User: The target is a DinB-like domain-containing protein from Planctomycetota: MDVAWMMDRLERFPPVLMALLDSCSQEDALWRPNDDDWSILEIVCHLTDEDLDDFGTRLRLLLESPESDWPKIDPQAAVTERQYRERNLQTTLREFVAVRRTKIGWLRTMVDADYEVEARHPALNHPEHGTMSAGALLASWCAHDALHLRQVAHRLHQLTDFRAGDHDIGYAGDW

The starting nanobody, numbered sequentially like the target, is: QVQLQESGGGLVQPGGSLRLSCAASGTTSRIIMLGWYRQAPGKERELVASIAKDGSADYAESVEGRFTISRDNVKNTLYLQMNSLKPEDTAMYYCRDIRYGSWGQGTQVTVSS

Advisor: All structures and binding effects here are computed predictions, with no experimental measurements behind them.

User: The first round mutates the binder's M to F at position 33 and K to I at position 53. M33, in CDR1, rests against target L52, V99 and T102, while K53, in CDR2, makes no lasting contact. Does this cost us any binding?

Advisor: Yes, predicted binding drops. The nanobody docks differently, and neither new residue holds a contact. Either mutation could be responsible, so the starting design remains the reference.

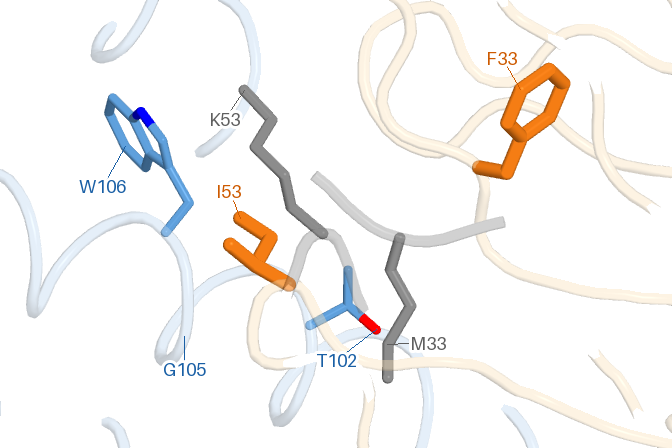
Positions 33 and 53 (M to F, K to I), old binder overlaid on the new pose, with old side chains gray, new ones orange and target T102, G105 and W106 blue. Only one of the repeated predictions is pictured each time, with dashes for its possible hydrogen bonds; the text counts only contacts that most of the models share.

User: How would M to S at position 33, with Y to E at position 59, change the interaction? Y59, in CDR2, has no stable contact.

Advisor: It would weaken it greatly in the prediction, leaving no reliable pose. Serine is probably too small and polar to cover target L52 and V99, though the added charge may also matter.

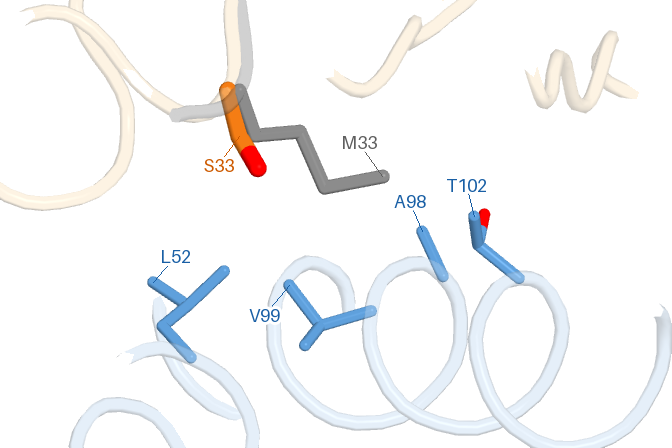
M to S at position 33, overlaid on the earlier pose, with target L52, A98, V99 and T102.

User: I'm considering M to F at position 33 with I to F at position 98. I98, in CDR3, leans on target E95. Does this bind better or worse than the reference?

Advisor: Better, as modelled, and it becomes the reference. F33 keeps methionine's three partners. F98 reaches target V99 as well as E95, and its backbone hydrogen-bonds to R87. Although binder I32 and D58 lose some packing, the two rings plausibly cover this helical surface more fully.

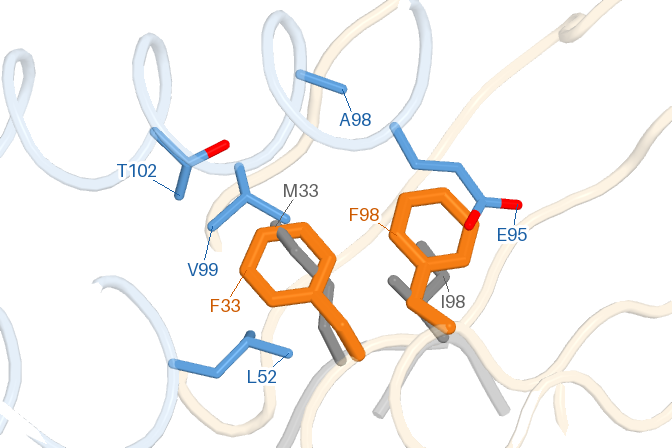
M to F at position 33 and I to F at position 98, with target L52, E95, A98, V99 and T102.

User: Do F to L at position 33 and G to E at position 101 compromise recognition? F33 covers target L52, V99 and T102, and G101, in CDR3, only grazes target R87.

Advisor: Yes, predicted recognition suffers badly. The pose shifts, L33 trades target L52 for A98, and E101 forms a salt bridge with target R94. Other contacts appear, but framework Y37 loses its hydrogen bond and packing with target E95. The new contacts apparently cannot make up for the displacement.

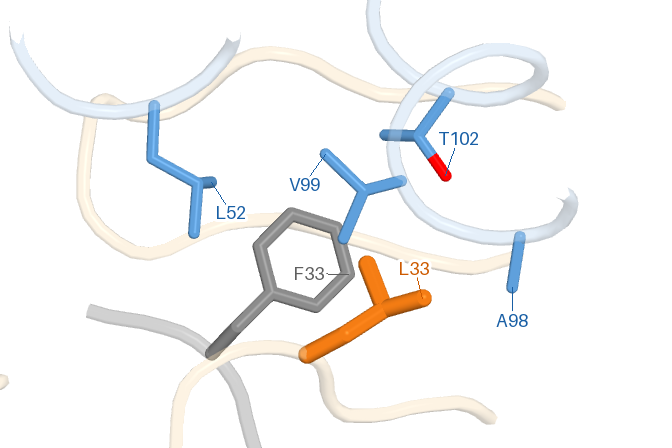
F to L at position 33, with target L52, A98, V99 and T102.

User: Do D to W at position 54 and F to Y at position 98 favour binding or disfavour it? D54, in CDR2, forms a salt bridge with target R60, and F98 lies against E95 and V99.

Advisor: They strongly disfavour predicted binding, and no credible complex emerges. Tryptophan cannot replace the charge pair, and tyrosine may push a hydroxyl into a nonpolar contact. Either could explain it.

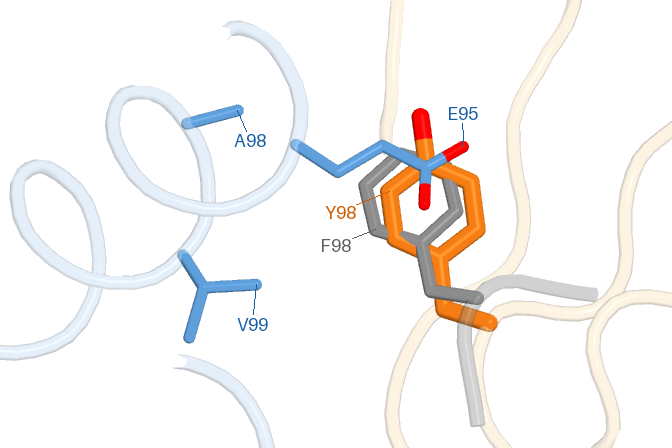
F to Y at position 98, overlaid on the earlier pose, with target E95, A98 and V99.

User: Is complex formation favoured or disfavoured by R to S at position 30 and F to I at position 98? R30, in CDR1, has no steady partner, whereas F98 touches target E95 and V99.

Advisor: Disfavoured, by the prediction. I98 keeps E95 and the backbone bond to R87 but no longer reaches V99, while S30 makes no stable contact. The ring's extra reach is the likelier explanation, though it isn't isolated.

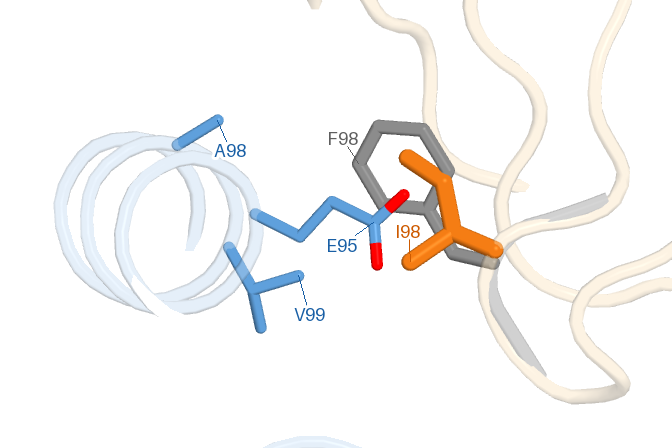
F to I at position 98, with target E95, A98 and V99.

User: Do D to K at position 54 and R to Y at position 96 cost us binding? D54 pairs with target R60. R96, in CDR3, pairs with target E95, close to the like-charged R87.

Advisor: Yes, the predicted loss is large, with no dependable pose. Neither salt bridge can survive, and lysine would face a positive R60. That probably outweighs any relief of repulsion near R87.

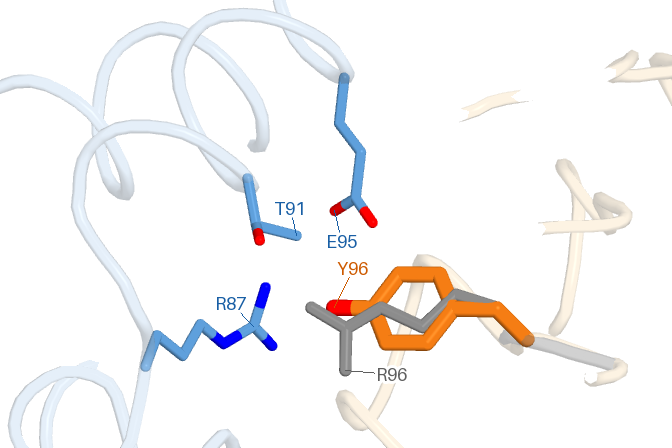
R to Y at position 96, overlaid on the earlier pose, with target R87, T91 and E95.

User: How would R to N at position 96 and R to E at position 99 change the interaction? R96 pairs with target E95. R99, also in CDR3, forms a salt bridge with target D53, lies against L52 and the like-charged R82, and bonds to R87 through its backbone.

Advisor: It would be expected to weaken it sharply, as no convincing pose remains. Both positive partners for the target's acids are gone, and E99 would likely repel D53.

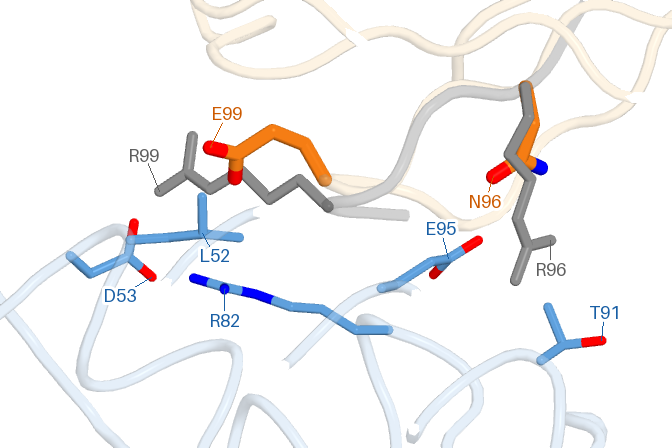
R to N at position 96 and R to E at position 99, overlaid on the earlier pose, with target L52, D53, R82, T91 and E95.

User: Suppose I order S to F at position 29 with R to D at position 30. Neither CDR1 residue has a stable target contact. Is that better or worse than the reference?

Advisor: Better; predicted binding improves, and both mutations carry forward. Neither new side chain engages the target, but nearby I32 regains its contact with target L52. The loop may sit more favourably, though the contacts don't establish why.

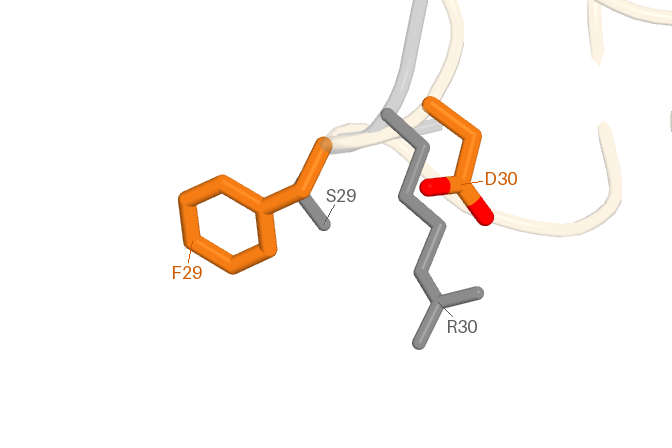
S to F at position 29 and R to D at position 30, with no target residue near enough to draw.

User: Do S to D at position 50 and Y to W at position 100 compromise recognition? S50, in CDR2, brushes target A98, and Y100, in CDR3, rests on target R82.

Advisor: Yes, severely in the model, which finds no trustworthy pose. Aspartate may bury a charge beside nonpolar A98, or tryptophan may be too bulky beside R82.

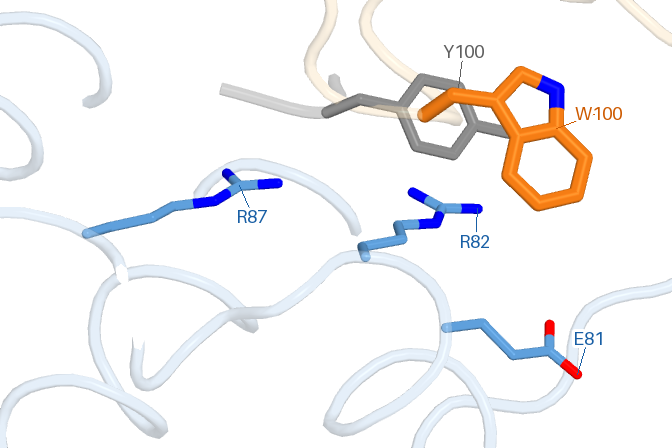
Y to W at position 100, with target E81, R82 and R87.

User: Do A to G at position 52 and S to G at position 56 favour binding or disfavour it? Both CDR2 residues just skim target T102.

Advisor: They favour it in the prediction, making this the new reference. G52 has no steady contact, and G56 still only skims T102. Glycines may let the loop settle more comfortably, but the contacts offer no clear explanation.

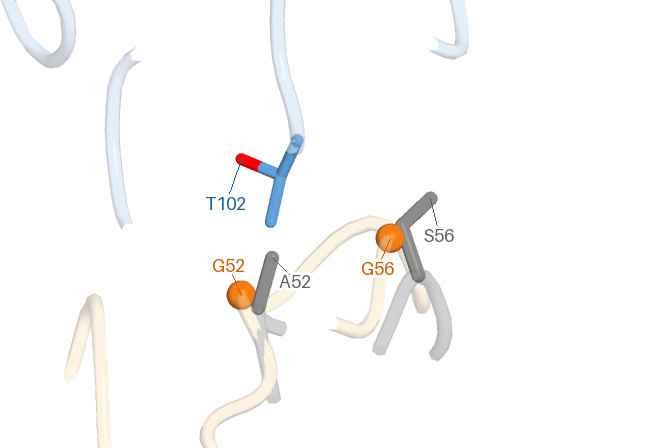
A to G at position 52 and S to G at position 56, with target T102.

User: Is complex formation favoured or disfavoured by G to S at position 56 and R to K at position 99? G56 grazes target T102, and R99 now forms salt bridges with both D49 and D53 on the target.

Advisor: Strongly disfavoured, as computed. K99 keeps its contacts with R82 and R87 but loses both salt bridges. The pose slides, bringing S56 against target R60, while binder D54 loses R60 and F33 loses V99 and T102. Arginine's broad guanidinium probably spans two acids as lysine cannot, although the serine may contribute.

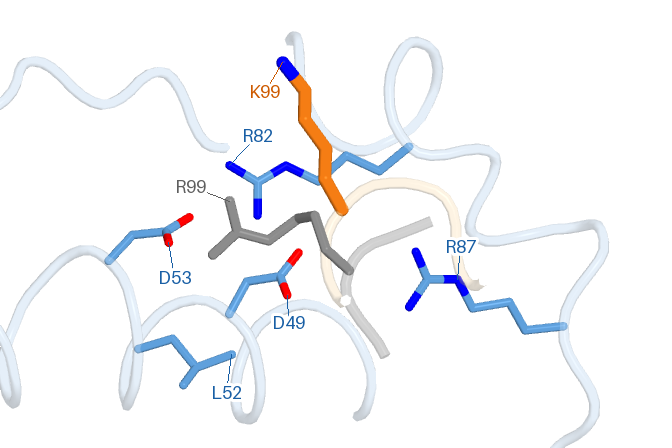
R to K at position 99, with target D49, L52, D53, R82 and R87.

User: Do Y to E at position 59 and F to W at position 98 cost us binding? Y59 lightly touches target R101, and F98 sits against E95 and V99.

Advisor: Yes, a great deal is predicted to be lost, and the pose becomes unreliable. Tryptophan may overfill the site. However, E59 also appears in an earlier variant with no reliable pose, so it is equally suspect.

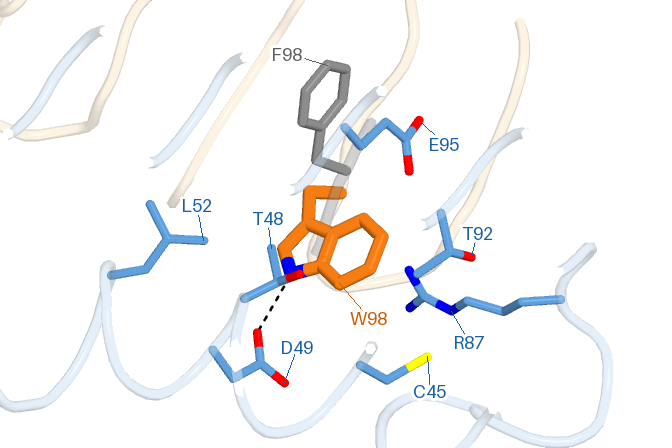
F to W at position 98, with target C45, T48, D49, L52, R87, T92 and E95.

User: How would F to M at position 33 and F to I at position 98 change the interaction? These restore the starting residues where the rings cover target L52, E95, V99 and T102.

Advisor: It would weaken it considerably, according to the model. M33 keeps the same partners, but I98 again misses V99, and extra framework packing doesn't compensate. This supports the value of the phenylalanines as a pair.

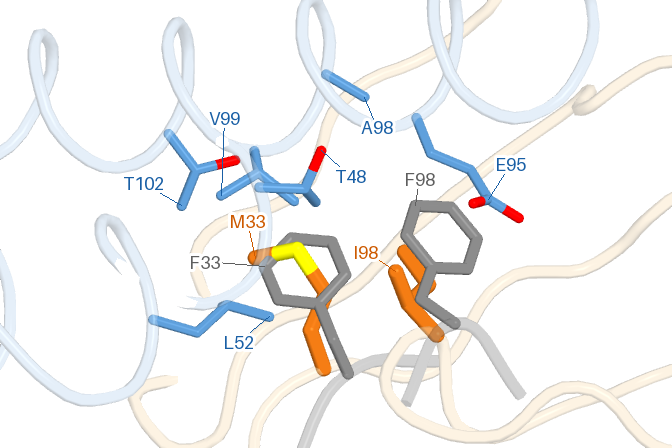
F to M at position 33 and F to I at position 98, with target T48, L52, E95, A98, V99 and T102.

User: I'm weighing F to S at position 98 with Y to G at position 100. F98 contacts target E95 and V99, and Y100 now lies along E81 and R82. Better or worse than the reference?

Advisor: Far worse in predicted binding, with no well-defined complex. Removing both rings probably strips CDR3 of much of its packing surface.

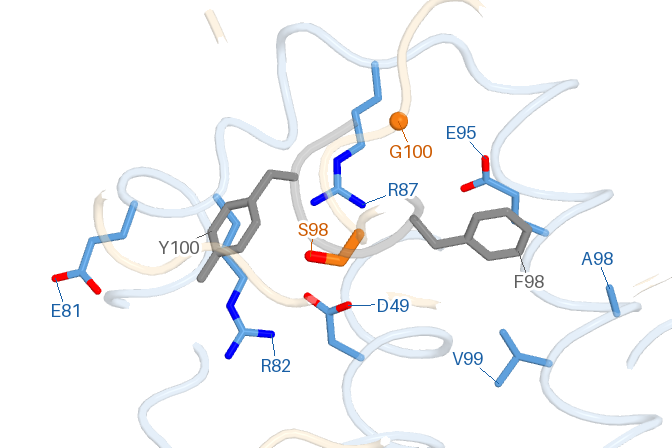
F to S at position 98 and Y to G at position 100, with target D49, E81, R82, R87, E95, A98 and V99.

User: Do F to L at position 98 and Y to P at position 100 compromise recognition? The same two rings are involved, on target E95 and V99 and on E81 and R82.

Advisor: Yes, modelled recognition falls steeply, and the nanobody binds in another pose. L98 keeps the backbone bond to R87 but moves onto target L52, while P100 meets E86 and R87. Proline may reshape the loop, and leucine lacks the ring's flat surface.

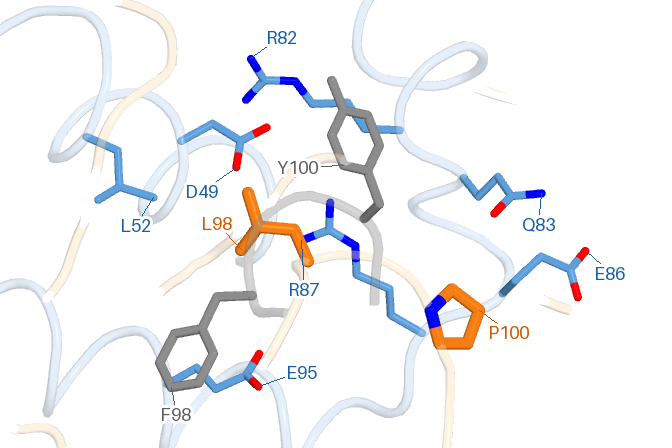
F to L at position 98 and Y to P at position 100, with target D49, L52, R82, Q83, E86, R87 and E95.

User: Which design comes out best, and what does this target want?

Advisor: The best carries F29, D30, F33, G52, G56 and F98, and is predicted to bind far better than the start, with a confidently modelled interface: QVQLQESGGGLVQPGGSLRLSCAASGTTFDIIFLGWYRQAPGKERELVASIGKDGGADYAESVEGRFTISRDNVKNTLYLQMNSLKPEDTAMYYCRDFRYGSWGQGTQVTVSS

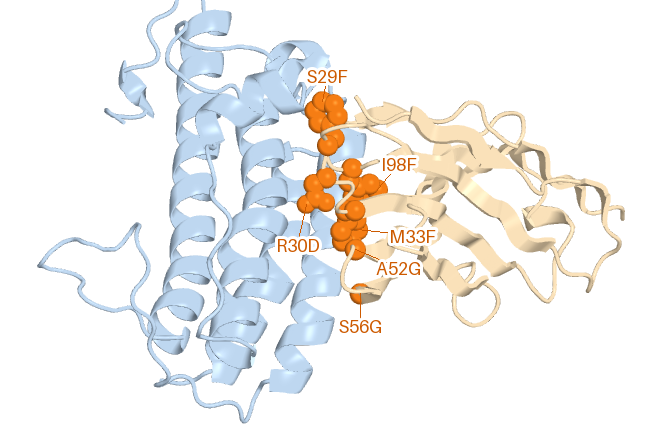
The final complex, target pale blue and binder pale orange, with side chains that differ from the start as orange spheres.

The predictions favour a nonpolar core: binder F33 on target L52, V99 and T102, I32 on L52, and F98 on E95 and V99. Around it they favour matched charges, with binder R99 on D49 and D53, R96 on E95, D54 on R60 and K103, and D58 on R101. Binder Y37 hydrogen-bonds to E95, and Y100 lies along E81 and R82. F29, D30 and the CDR2 glycines seem to help indirectly.

The predictions argue against replacing either core phenylalanine or Y100, removing or reversing the paired charges, and using lysine at position 99. Added acids at binder positions 50, 59 and 101 also accompany large predicted losses. Because the mutations come in pairs, each single-position preference remains an inference.